# Exploring a minibinder's interface with a DjlA domain protein

The target is a co-chaperone DjlA N-terminal domain-containing protein from Sandaracinus amylolyticus, and the binder is a helical protein of 90 residues. Nothing here is measured in a laboratory: every structure and every outcome is a computed prediction.

Target sequence: MQLQDLTAEEKLALGGLVRLIVRADGSFSDLEEARIDRIGDELGGRDAFWKVISDSAQAFPDEQGIRTATLKVTRPEARELILGVLAGIAAADTISPSEMGLIDAVRAAWSAGA

Starting binder: SSLKEKLEKAELMRRKFELVYSVIKSRLESGANIPIGFIEFLFEVFDEEADRWIEATREVGGDVEGAKREIREKREELERLFAEYKRARQ

Structure prediction before any mutation:
Amino acid sequence: MQLQDLTAEEKLALGGLVRLIVRADGSFSDLEEARIDRIGDELGGRDAFWKVISDSAQAFPDEQGIRTATLKVTRPEARELILGVLAGIAAADTISPSEMGLIDAVRAAWSAGA
Amino acid sequence: SSLKEKLEKAELMRRKFELVYSVIKSRLESGANIPIGFIEFLFEVFDEEADRWIEATREVGGDVEGAKREIREKREELERLFAEYKRARQ
């Protein structure tokens, strides 16, 4: 599964969750940007992944919209892809409790819906 | 205190390591068609998080040898799962 195999809603959820992980510190670090570049290269294109992030920034002014979009992701393959991406980005530099907490919340939400 | 903060960090690094391990394992066991390069990237992440967990454990005088053993065992398990995954895709 590549980025292009995600639905529009799944891409918006992915981009939103990435923004919540990285924006805990306010902006993208050099390490986070390098990790985003690498993930894009592995999943169908660097520019494609940055566009996913940018489109989510335009779609969601706040966390609530991102949470709602996340709950709409039901395909197991999409969920697995998104979790792998979040885990990879969260590892870019010093871990924070908020990054870990966000990922735990997503996993819990998707388990409750199963 | 500085020790309390270091203990909390060590527990956080352990949990982050376990997250990465569980993500790789779930992906390999699900049989989902995922790019090999992305799985290889996640193994790089696993190794980075393992090193962070080891260092945080050392800073608090924890069981570094126990952590190293767990990391090695899990890495070997994931390598076997990855080999099976690759065969199933050929």

The binder lays two helices against the target. On helix 1, L12 and L19 cover a largely nonpolar patch around the target's M100, R15 pairs with the target's D104, and S26 and R27 reach its E80. On helix 2, F38 and F41 rest against the target's I39 and its neighbours, while E44 and E48 form salt bridges with the target's R38 and R35.

Each variant is built on, and compared with, the best design so far, called the template. Replacements always refer to binder residues.

## 1. E48K

E48K is predicted to weaken binding sharply. The helix 2 glutamate pairs with the target's R35, and lysine reverses its charge. Losing that pairing may matter in this template, but the variant has no reliable pose, so the cause stays uncertain. The template is retained.

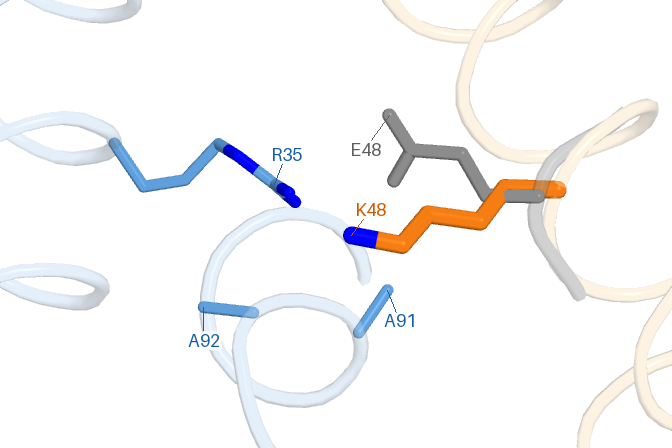
E48K beside the target's R35, A91 and A92, with the old side chain gray, the new one orange and target residues blue. Throughout, dashed lines are the polar contacts of just the one model drawn; the description keeps to bonds found in a majority of the models.

## 2. L19S and A32V

With L19S and A32V in place, the binder is predicted to fall far short of the template, and its position on the target becomes uncertain. L19 nestles among the target's A87, M100, I103 and R107, whereas A32, in the loop, has no consistent contact. Trading leucine for small, polar serine is the likelier cause, though the pair cannot separate the effects. Both are dropped.

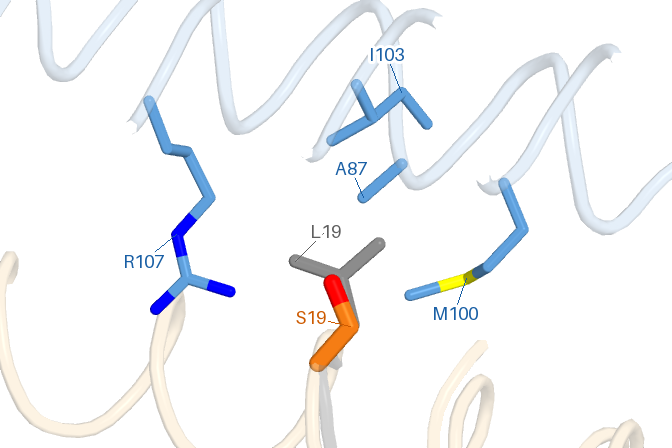
L19S near the target's A87, M100, I103 and R107, with the variant laid onto the earlier design's pose.

## 3. R15S

For R15S, binding is expected to fall steeply. Arginine reaches from helix 1 to a salt bridge with the target's D104, and serine has neither the length nor the charge to do so. No dependable pose emerges, suggesting that this pairing helps anchor the helix. R15 stays.

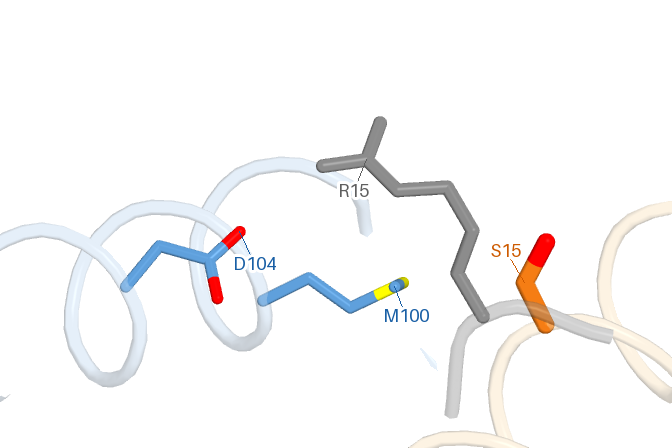
R15S beside the target's M100 and D104.

## 4. E49D

E49D is predicted to strengthen binding greatly. On helix 2, glutamate lies against the target's A91, while the shorter aspartate only grazes A92. The binder's K16 gains a hydrogen bond to the target's A87 backbone, and the binder's R52 settles against A92. R27 and R52 give up their hydrogen bonds to the target's L81 and A91 backbones, respectively. A shorter acid may let the binder seat better against these alanines. This variant becomes the template.

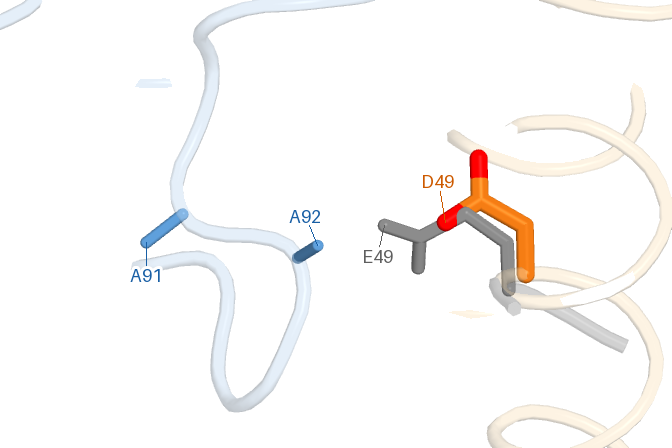
E49D beside the target's A91 and A92.

## 5. A67L

With A67L in place, the binder is predicted to outbind the template. Position 67 lies on helix 3 and makes no consistent target contact as either residue, so the interface does not explain the gain. Leucine might improve packing within the binder. The replacement is carried forward.

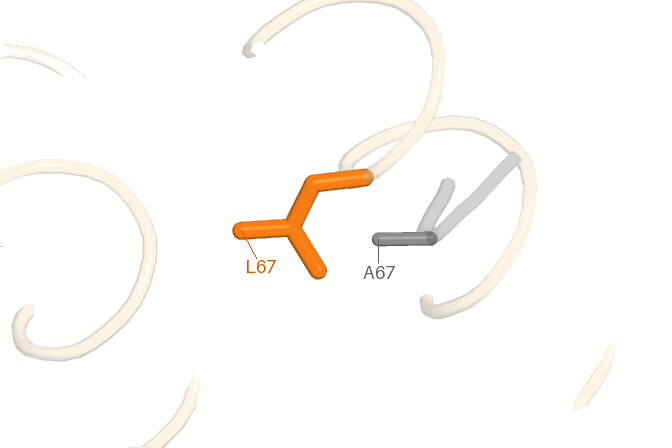
A67L, with no target residue close enough to be drawn.

## 6. V20Y

For V20Y, binding is expected to drop heavily. Valine on helix 1 just brushes the target's A87, and with tyrosine no trustworthy pose is found. A light contact need not mean spare room: the large ring probably crowds the target's helix. V20 stays.

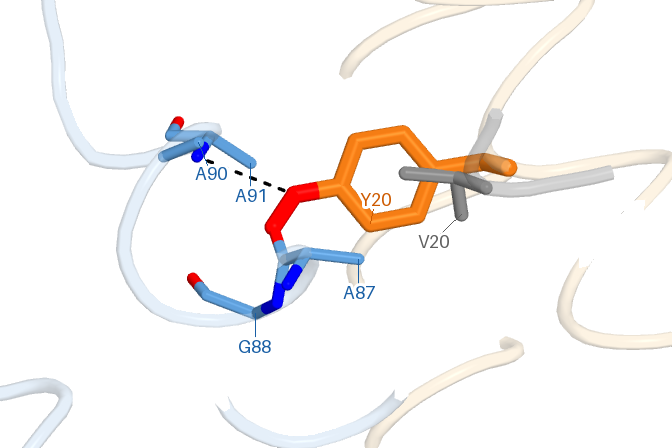
V20Y near the target's A87, G88, A90 and A91.

## 7. L19A

L19A is predicted to weaken binding greatly. Alanine loses leucine's packing against the target's A87 and I103 and only skims M100 and R107. New contacts from the binder's K16 to the target's A87, and from V23 to its G84, do not compensate. Taken with variant 2, this suggests that the patch needs leucine's nonpolar bulk. L19 stays.

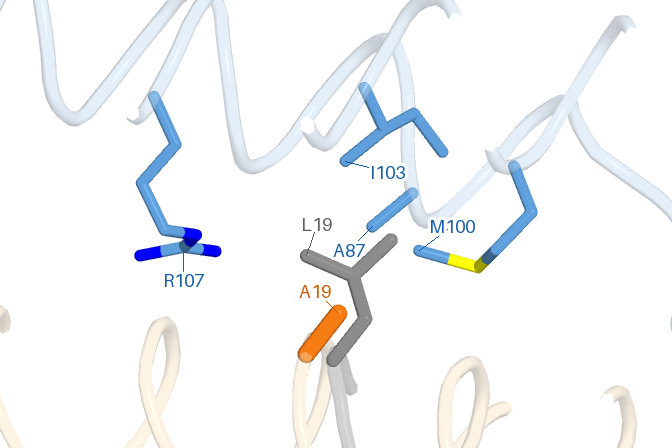
L19A among the target's A87, M100, I103 and R107.

## 8. R27I and L28V

With R27I and L28V in place, the binder is expected to outperform the template. R27 on helix 1 touches the target's E80 and L81, making a salt bridge and a backbone hydrogen bond with E80. Isoleucine keeps only the packing on E80, and position 28 has no regular contact before or after.

The adjoining binder loop gains contacts: N33 makes a backbone hydrogen bond to the target's E77, I34 meets its L81, and P35 meets its M1. A better-seated loop may outweigh the lost polar bonds, but neither replacement can be credited alone. Both enter the template.

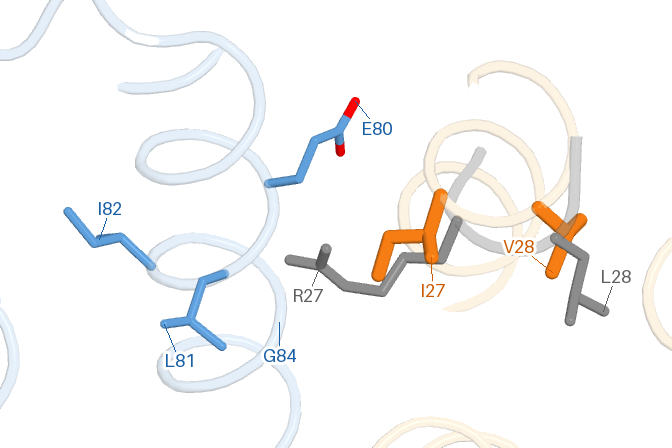
R27I and L28V near the target's E80, L81, I82 and G84.

## 9. V45I and R52Y

For V45I and R52Y together, binding is expected to hold. On helix 2, position 45 shifts its contact from the target's G88 to R35. Tyrosine at 52 still lies against the target's A92 and D93, exchanging the D93 salt bridge for a hydrogen bond. The binder's K16 gains packing on the target's A87, while M13 loses it on A92. These trades may roughly cancel, and neither replacement is kept.

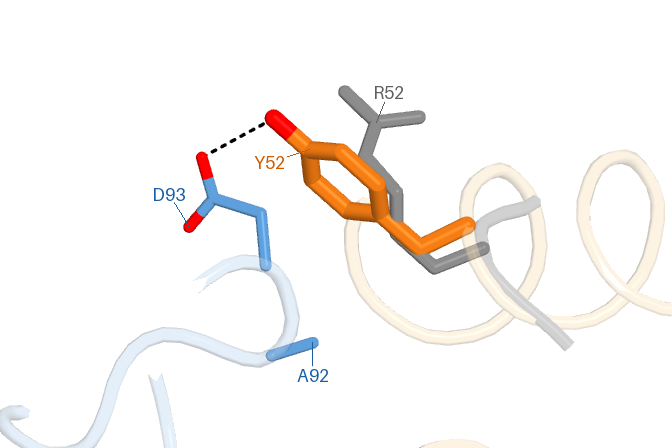
R52Y beside the target's A92 and D93.

## 10. N33D

N33D leaves predicted binding essentially unchanged. Both versions of this loop residue make backbone hydrogen bonds with the target's M1 and E77. Bonds made through the main chain can survive a side-chain change, which probably explains why the added charge matters little. The template stands.

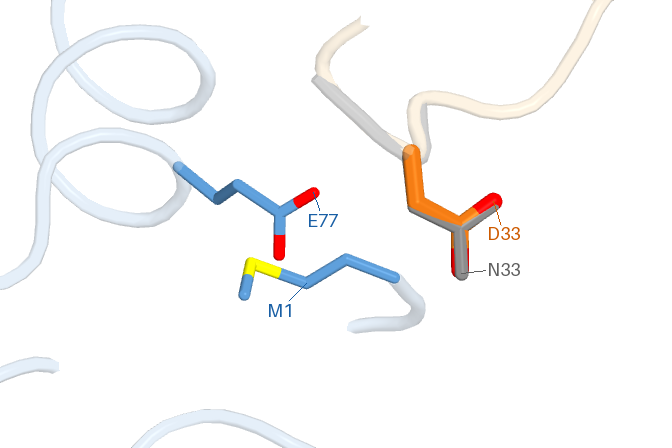
N33D near the target's M1 and E77.

## 11. N33Y

With N33Y in place, the binder is predicted to roughly match the template. The backbone pairing with the target's M1 survives, but the bond to E77 goes. Farther off, the binder's M13 moves from the target's A92 to I95, K16 gains packing on A87, and R52 trades packing on A92 and D93 for a hydrogen bond to the A91 backbone. The M1 pairing, shared by every residue tried here, may be what counts. N33 stays.

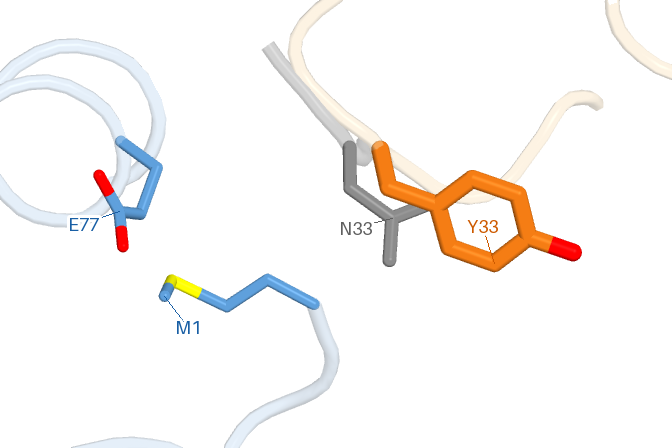
N33Y near the target's M1 and E77.

## 12. F38V

For F38V, binding is expected to stay about level. The helix 2 phenylalanine spans the target's I39, E42, L43, L81, G84 and V85, while valine reaches only E42 and L43. The binder's L42 gains contact with the target's A87, perhaps offsetting some of the loss. Broad contact evidently need not make a residue essential. F38 is retained.

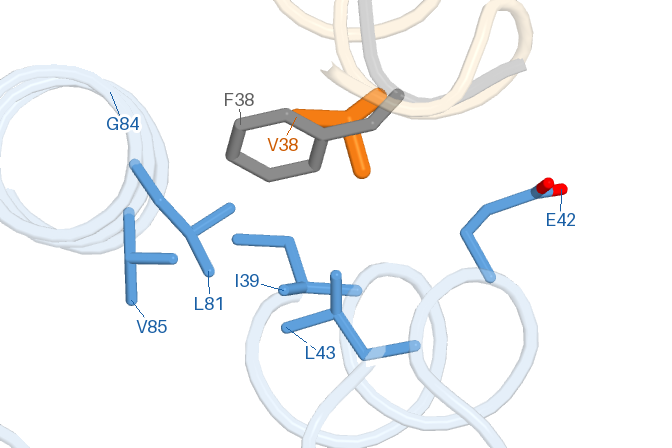
F38V beside the target's I39, E42, L43, L81, G84 and V85.

## 13. F38I

F38I leaves predicted binding much as it is. Isoleucine touches the target's I39, E42 and L43 but misses L81, G84 and V85. The binder's I34 picks up the target's E80, and L42 again reaches A87. This site seems to accept nonpolar side chains of several sizes. The template is unchanged.

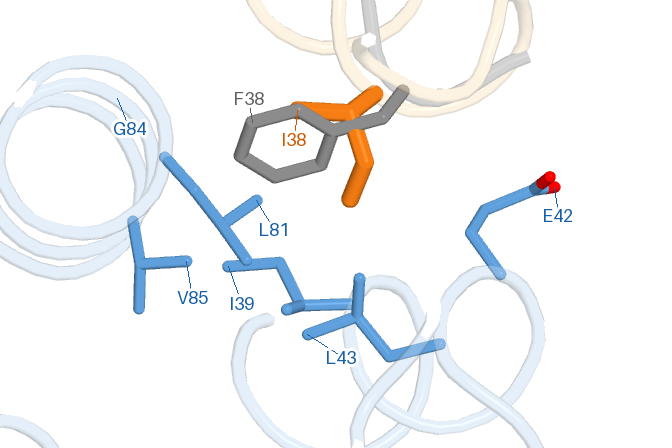
F38I beside the target's I39, E42, L43, L81, G84 and V85.

## 14. E48R

With E48R in place, the binder is expected to perform about as well as the template. The salt bridge with the target's R35 gives way to like charges close together, and the binder's R52 loses its packing and salt bridge with the target's D93. The contacts do not explain this tolerance. Charge reversal alone therefore cannot account for variant 1, where both the side chain and the template differ. E48 stays.

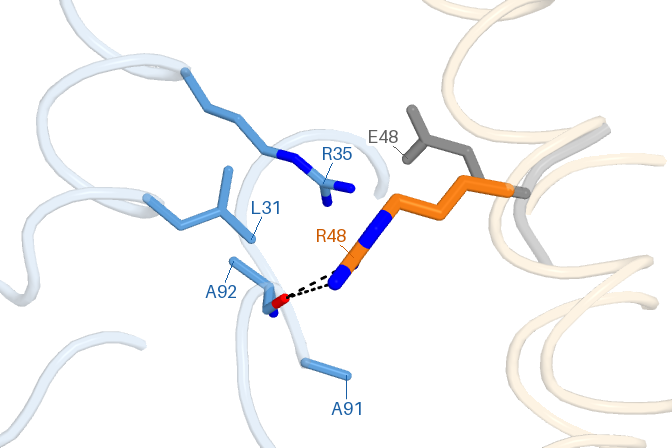
E48R near the target's L31, R35, A91 and A92.

## 15. R52W

For R52W, binding is expected to hold steady. Tryptophan covers the target's A92 and D93 as arginine does, but forms no salt bridge. As in variant 9, a large side chain against this target loop seems sufficient without a positive charge. R52 is retained.

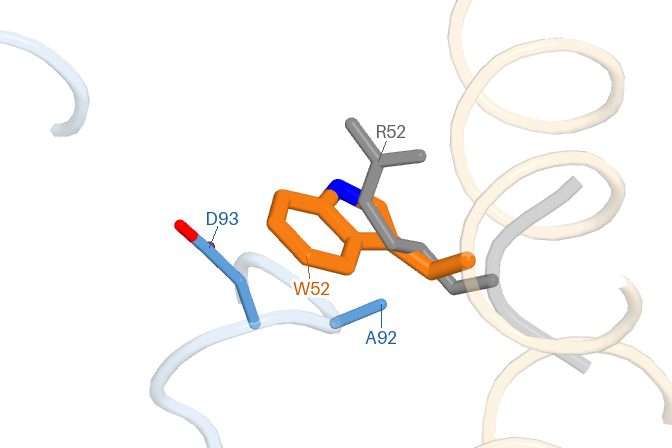
R52W beside the target's A92 and D93.

## 16. S26E and A32S

S26E with A32S leaves predicted binding about the same. On helix 1, S26 hydrogen bonds to the target's E80, whereas glutamate scarcely reaches it. In the loop, A32 rests on E80, while serine hydrogen bonds to it and touches the target's E77. The binder's S30 also gains a bond to E80, so new donors may be standing in for the old one. Neither replacement is kept.

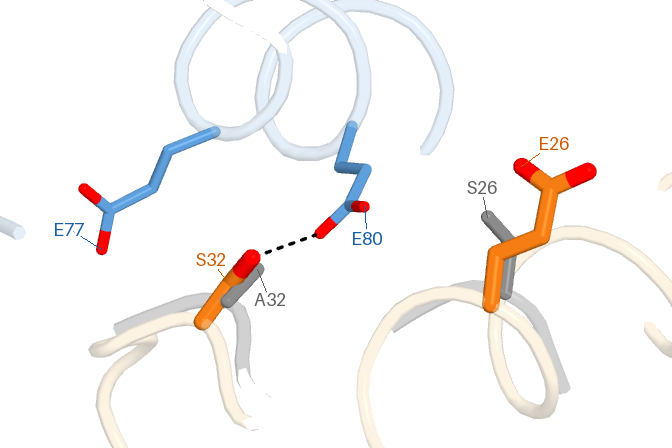
S26E and A32S near the target's E77 and E80.

## 17. P35A

With P35A in place, the binder is predicted to be on a par with the template. The loop proline sits against the target's M1 and L43, while alanine makes only glancing contact with those residues and E42. The binder's K16 gains packing on the target's A87. The proline ring appears dispensable, but removing it brings no gain, so it stays.

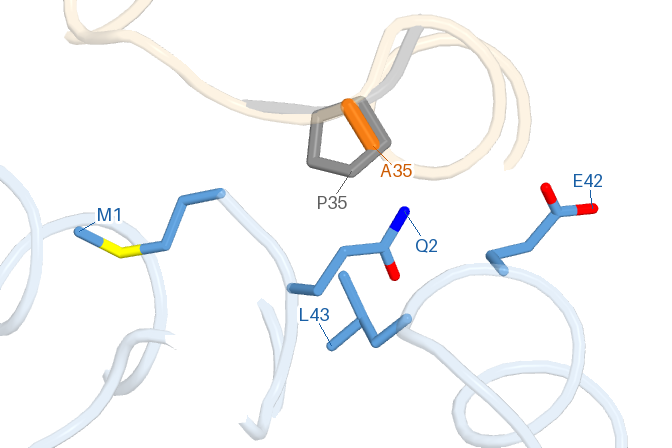
P35A near the target's M1, Q2, E42 and L43.

## The resulting design

The best design is variant 8, carrying R27I, L28V, E49D and A67L. It has a confidently modelled interface and is predicted to bind far better than the start.

Final binder: SSLKEKLEKAELMRRKFELVYSVIKSIVESGANIPIGFIEFLFEVFDEDADRWIEATREVGGDVEGLKREIREKREELERLFAEYKRARQ

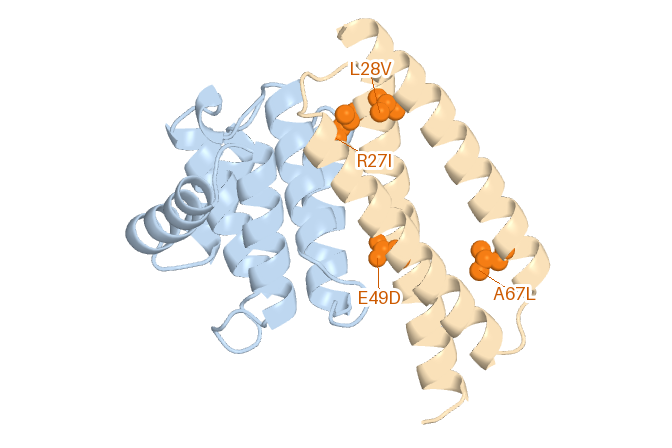
The whole final complex, with the target pale blue, the binder pale orange and the side chains that differ from the start as orange spheres.

## What this target wants from a binder

The predictions favor a firmly anchored helix 1: a bulky nonpolar residue such as leucine at 19 for the target's A87, M100, I103 and R107, arginine at 15 for its D104, and a compact side chain at 20. The binder's L12, K16 and F41 also make broad contacts, although their importance is untested.

On helix 2, the predictions favor aspartate over glutamate at 49, beside the target's A91 and A92. Position 38 accepts phenylalanine, isoleucine or valine, and 52 accepts arginine or a large aromatic. Glutamate at 48 suits the target's R35, though arginine is tolerated in the later template. The binder's loop pairs with the target's M1 through its backbone and allows variation at 33 and 35. I27 with V28 is favored as a pair, as is L67 away from the interface.

The changes to avoid, according to these predictions, are shrinking L19, replacing R15 with a short neutral residue, placing a large ring at 20 and, at least in the starting design, putting lysine at 48.